# Side-chain swaps in a minibinder for a Hint domain protein

The starting design was a 92-residue minibinder, modelled with three helices against a Hedgehog/Intein (Hint) domain-containing protein from Paracoccaceae.

Target sequence: MAGFAMGSRVATMDGLLPVEFLNLGDRIVTRSGMRVLRGLSSLPLVSRLVGIAPGALGHDRPGQAMVLGSGTQVLLRDWRAEVMFGTAQALVAVERLIDGQFITRITGRKIRIFALHFEAPEVIYADGVEIGCKPLALRS

Starting binder: MEELDLDLSEKEFEEREEAFIKVFEYFASNPKVEESDIVSFYNILLFFIRAQSGRFKEIRKEFIELLKAFLEHFGYIDLDLEGAEEVFEELN

Binder helices 2 and 3 covered a hydrophobic patch formed by target W79, V83 and M84. At its edges, binder D37 made a salt bridge with target R80, and binder R16 hydrogen-bonded to the backbone of target M84 and F85. Helix 1 lay beside target M84, F85 and E95.

The structures and binding effects described here were all computed, and none was measured. Each candidate was built from the best design so far, the incumbent, and compared with it.

## Contacts along the three helices

The first candidate carried F20W, which was predicted to hurt binding badly. Binder F20 had rested on target V83. The tryptophan kept that contact and added a hydrogen bond to the V83 backbone, but binder F48 lost target M84. The larger ring may have disturbed the neighboring packing.

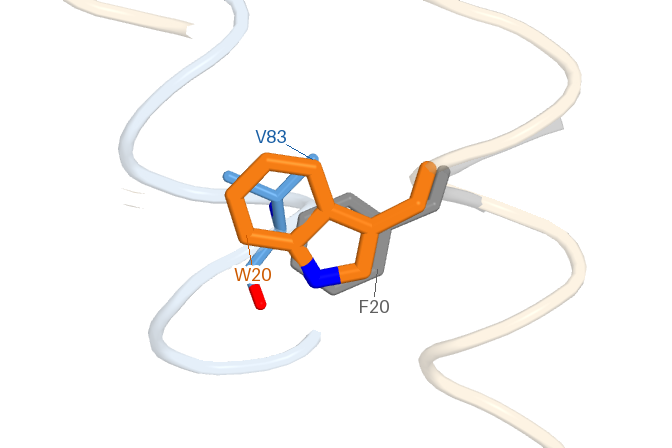
Binder F20W beside target V83, with the old side chain gray, the new one orange and target residues blue. Only one of the repeated predictions is pictured each time, with dashes for its possible hydrogen bonds; a bond that most other predictions lack is treated as absent in the text.

M1Q with S36N left an about equally good binder in the prediction. Neither residue at position 1 held the target steadily. Binder S36 had leaned on target F102, whereas the asparagine only grazed P54, G55 and F102, suggesting some tolerance at this rim.

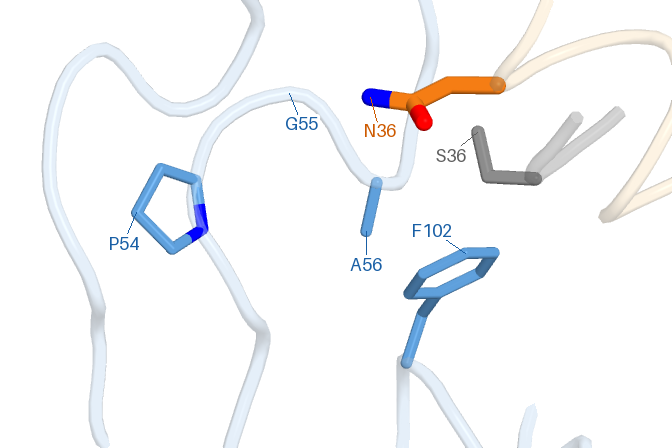
Binder S36N near target P54, G55, A56 and F102.

Against the incumbent, E3N with R16H sharply lowered predicted affinity. The candidate could not be placed reliably on the target. Binder E3 had sat near the like charge of target E95, and binder R16 had reached the backbone of target M84 and F85. Histidine may be too short to do the same, though neither swap was tested alone.

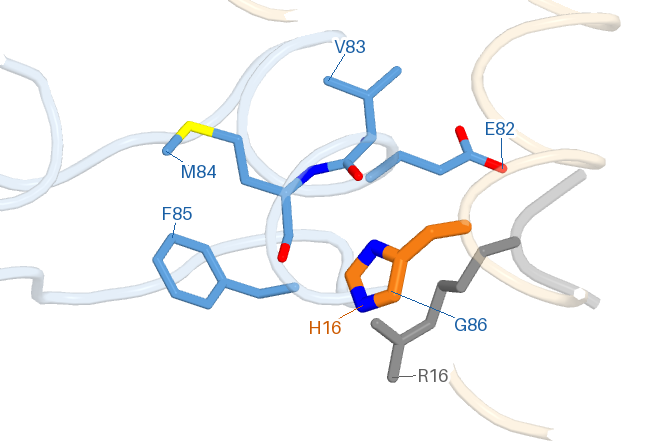
Binder R16H beside the target stretch from E82 to G86.

The binder with S40R was expected to bind less avidly than the incumbent. The serine had nestled against target W79. Arginine also reached target A56 and F102 and made a salt bridge with D99, but it brought positive charge near target R80, which lost its bridge to binder D37. The new ion pair apparently did not repay that cost.

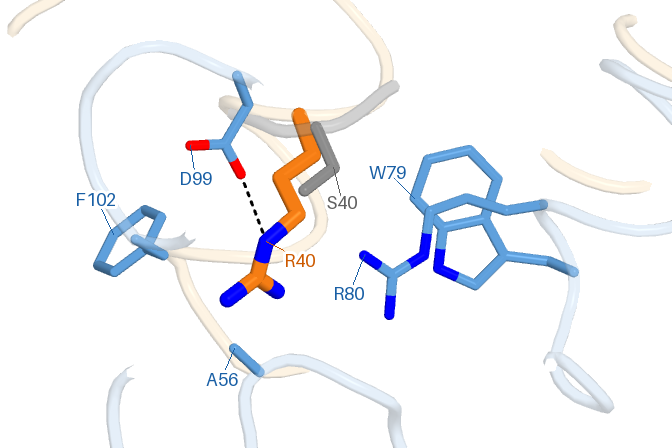
Binder S40R among target A56, W79, R80, D99 and F102.

## Helix 3 and the N-terminal end

With N43K, predicted target engagement improved. The asparagine had only brushed target D99, while the longer lysine lay against both D99 and Q101. Binder D37 also gained a hydrogen bond to target W79. A positive side chain plausibly suits the acidic D99, although no salt bridge appeared. This candidate became the incumbent.

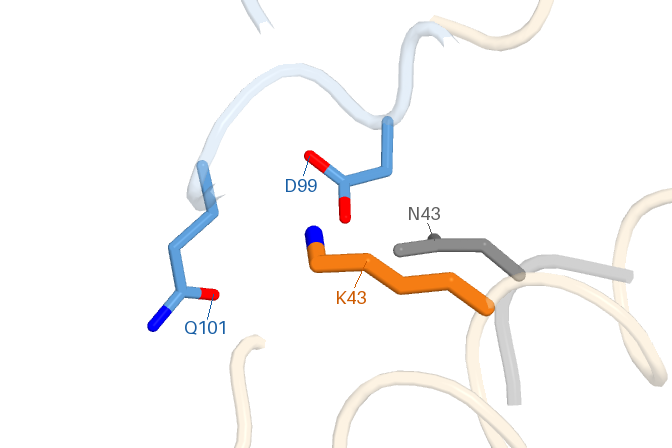
Binder N43K beside target D99 and Q101.

Next came L4I, which hurt computed binding. The leucine had touched target M84, F85 and R96, and isoleucine kept M84 and R96 but lost F85. Branching closer to the backbone probably fitted this spot less well.

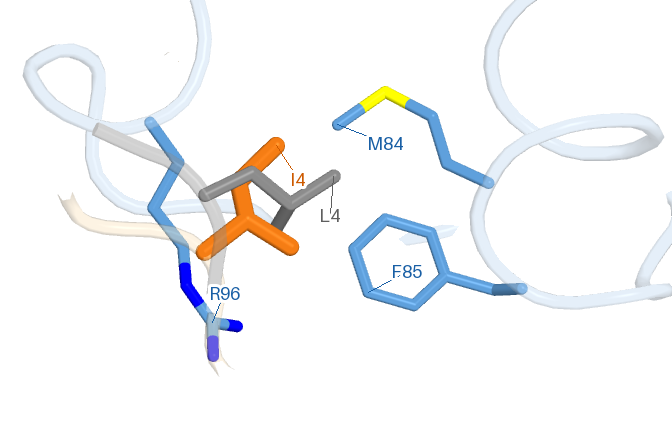
Binder L4I near target M84, F85 and R96.

E3N with D5F made a much weaker predicted binder. The contact of binder position 3 with target E95 faded to a light touch on E95 and R96. The phenylalanine, replacing an aspartate with no steady partner, only skimmed target D99. The whole binder shifted and its R16 lost target G86, but the blame could not be divided between the swaps.

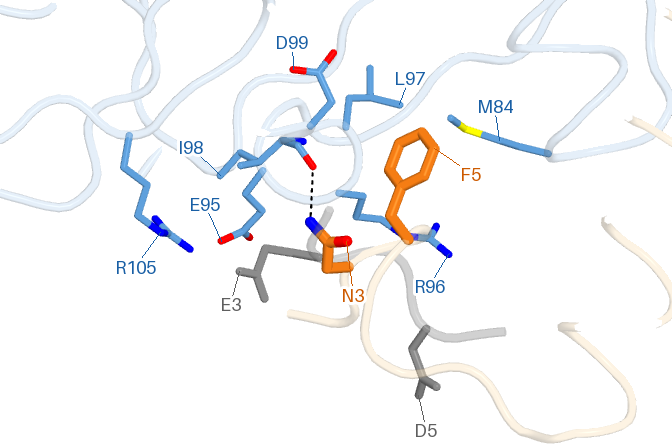
Binder E3N and D5F near target M84, E95, R96 and D99.

S40G with K43S lowered modelled affinity far below the incumbent's. No dependable binding arrangement emerged. The pair removed the side chains that had met target W79, D99 and Q101, and glycine may also have loosened helix 3.

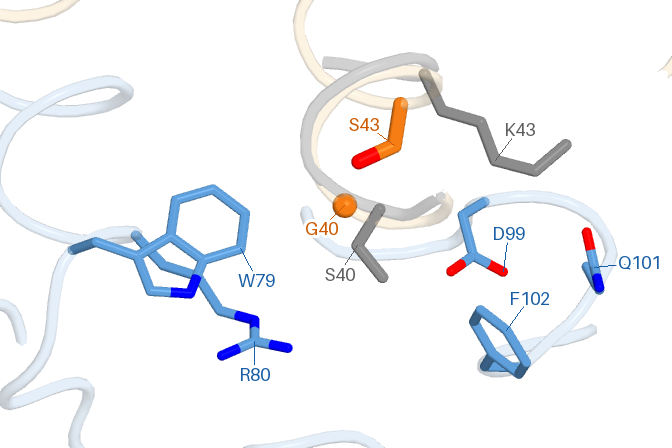
Binder S40G and K43S, laid onto the incumbent's pose, near target W79, R80, D99 and Q101.

A candidate with E2Y and D37Y was expected to bind far less avidly. Binder Y2 spread over target L97, I98 and D99, where the glutamate had hardly reached I98. Binder Y37 touched target G58 and W79 and hydrogen-bonded to target D78, but gave up the aspartate's salt bridge to R80 and hydrogen bond to W79. Those losses may have outweighed the added contact, including a new bond from binder S40 to target D99.

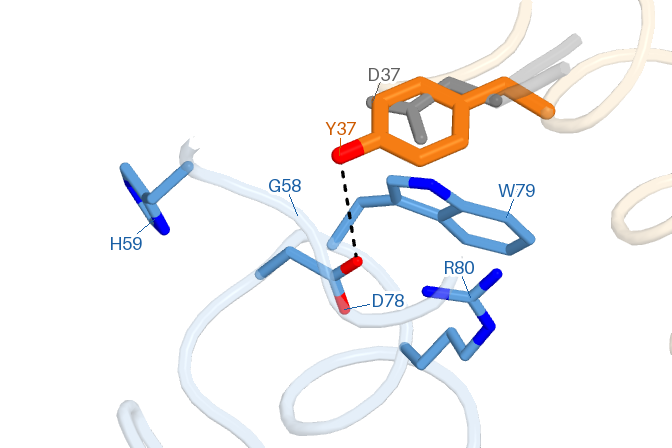
Binder D37Y near target G58, D78, W79 and R80.

## The hydrophobic patch and its margins

When F20W was tried on the K43 incumbent, predicted engagement was greatly reduced. This time the model found no trustworthy pose. Both attempts suggested that the space against target V83 suits phenylalanine better than a bulkier ring.

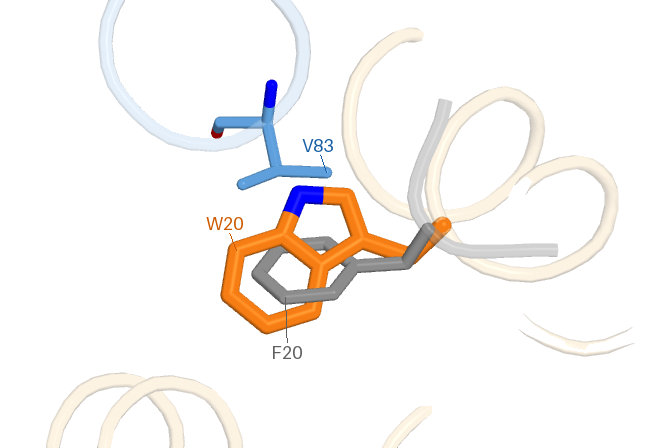
Binder F20W, laid onto the incumbent's pose, beside target V83.

D5Y and F47D were evaluated together and helped predicted binding. Binder Y5 settled on target M84, giving a previously idle position a hydrophobic partner, while position 47 had no steady target contact before or after. Binder E3 gained a salt bridge with target R96, and binder E35 engaged target Q101 and F102, although binder L4 let go of M84 and F85. Neither swap could be credited alone, and both passed into the new incumbent.

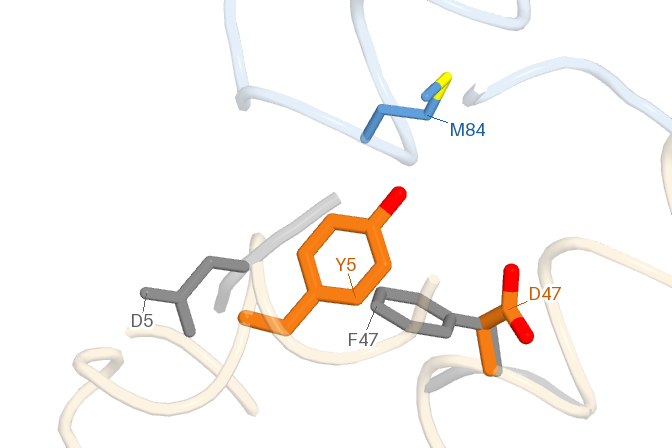
Binder D5Y and F47D with target M84, the old binder laid onto the new pose.

D78K left predicted binding about as strong as before. This binder loop position only grazed target Q101 with either charge, so it was probably too peripheral to matter much.

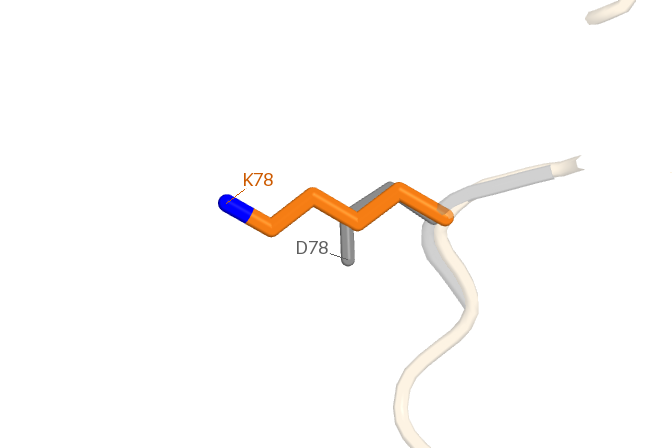
Binder D78K, with no target residue close enough to be drawn.

V23T kept computed affinity near the incumbent's level. Threonine, similar in shape to valine, preserved the contact with target W79. Binder E3 lost its salt bridge to target R96 without evident cost. Both V23 and D78 stayed in the binder.

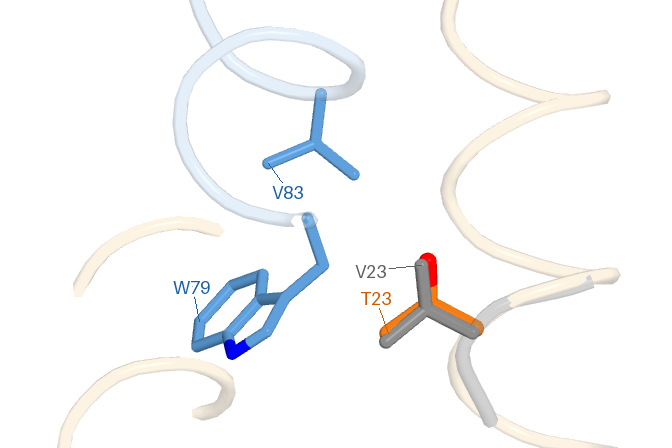
Binder V23T beside target W79 and V83.

## Around target W79 and V83

The binder with A19F and E35K was predicted to bind much less avidly. Its position on the target became uncertain. Binder A19 had fitted against target E82 and V83, where a ring might not find room, and binder E35 had hydrogen-bonded to target Q101 and touched F102. Either swap could have been responsible.

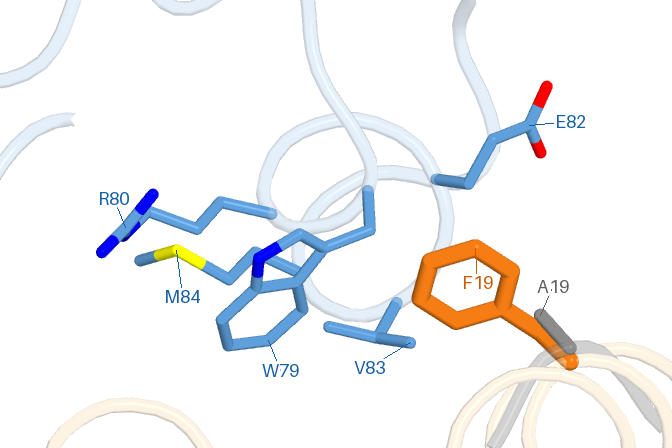
Binder A19F, laid onto the incumbent's pose, near target E82, V83 and M84.

With F41D, modelled engagement fell steeply. Binder F41 had lain against target W79, and the candidate found no convincing fit. Replacing an aromatic ring with a short, charged group probably spoiled hydrophobic packing, perhaps within the binder too.

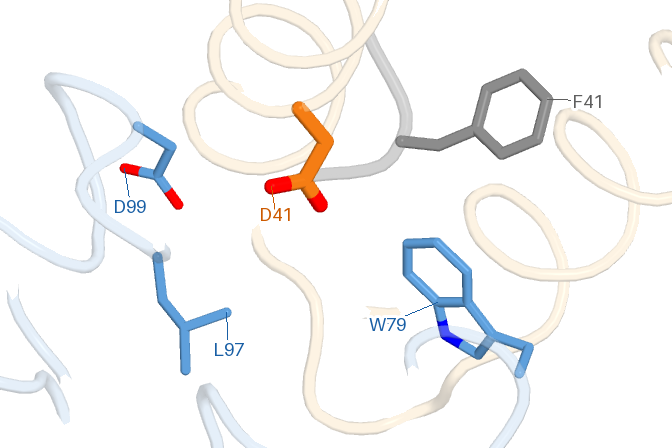
Binder F41D, laid onto the incumbent's pose, near target W79, L97 and D99.

The pairing of A19T and D37E hurt predicted binding. Threonine kept the alanine's contacts with target E82 and V83. The longer glutamate hydrogen-bonded to target W79, but lost the R80 salt bridge and approached the like charge of target D78. Binder R16 also moved a backbone hydrogen bond from target F85 to V83, and binder E3 lost its bridge to R96. Misplaced charge at position 37 was a plausible cause, though it was not isolated.

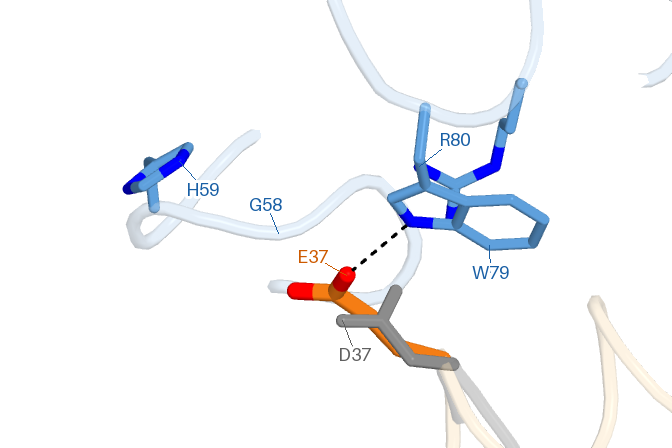
Binder D37E near target G58, H59, W79 and R80.

M1S with V23T gave a binder of about equal predicted strength. Serine hydrogen-bonded to target R96, which the methionine had only brushed, and threonine again held target W79. The new bond brought no clear benefit, and the incumbent remained.

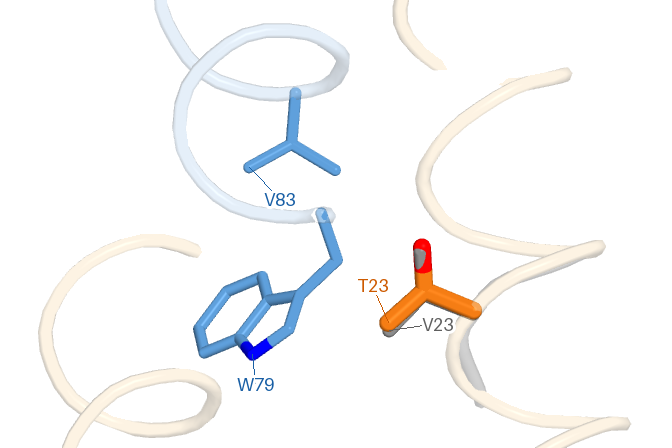
Binder V23T next to target W79 and V83.

Relative to the incumbent, Y5F with S40G lowered predicted affinity. Phenylalanine still met target M84, but glycine lost the serine's hydrogen bond to target R80 and most of its contact with W79. Binder F48 also came away from target V83 and M84, while binder L4 regained F85. The contacts pointed toward S40G, without excluding a role for the tyrosine hydroxyl.

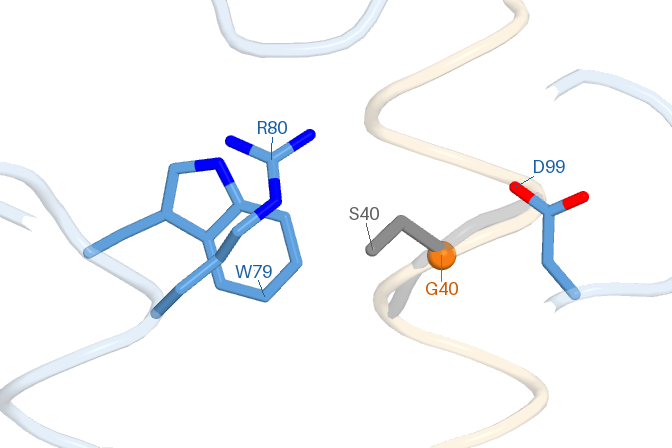
Binder S40G near target W79, R80 and D99.

## The assembled interface

The best design overall carried N43K, D5Y and F47D. It was predicted to bind far better than the starting design, with a confidently modelled interface.

Final binder: MEELYLDLSEKEFEEREEAFIKVFEYFASNPKVEESDIVSFYKILLDFIRAQSGRFKEIRKEFIELLKAFLEHFGYIDLDLEGAEEVFEELN

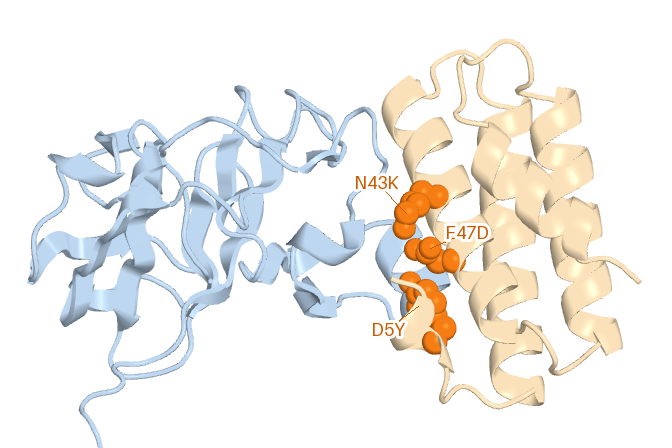
The final complex, with the target pale blue, the binder pale orange and the side chains that differ from the start as orange spheres.

The predictions favored close-fitting hydrophobic cover over target W79, V83 and M84, supplied by binder Y5, A19, F20, V23, F27, F41, I44 and F48. Position 20 preferred phenylalanine to tryptophan, and position 41 preferred it to aspartate. Position 23 accepted threonine, while position 4 did better with leucine than isoleucine when tested.

Around that patch, they favored polar groups of suitable length: aspartate at binder 37 and serine at 40 for target R80, lysine at 43 beside target D99, and arginine at 16 for the target backbone. Of these, only positions 40 and 43 were varied alone. Binder positions 1, 36 and 78 tolerated the swaps tried.

The predictions argued against extra bulk beside target V83, charge in place of the ring against W79, positive charge near R80, and trading away the salt bridge between binder D37 and target R80, even for additional contacts.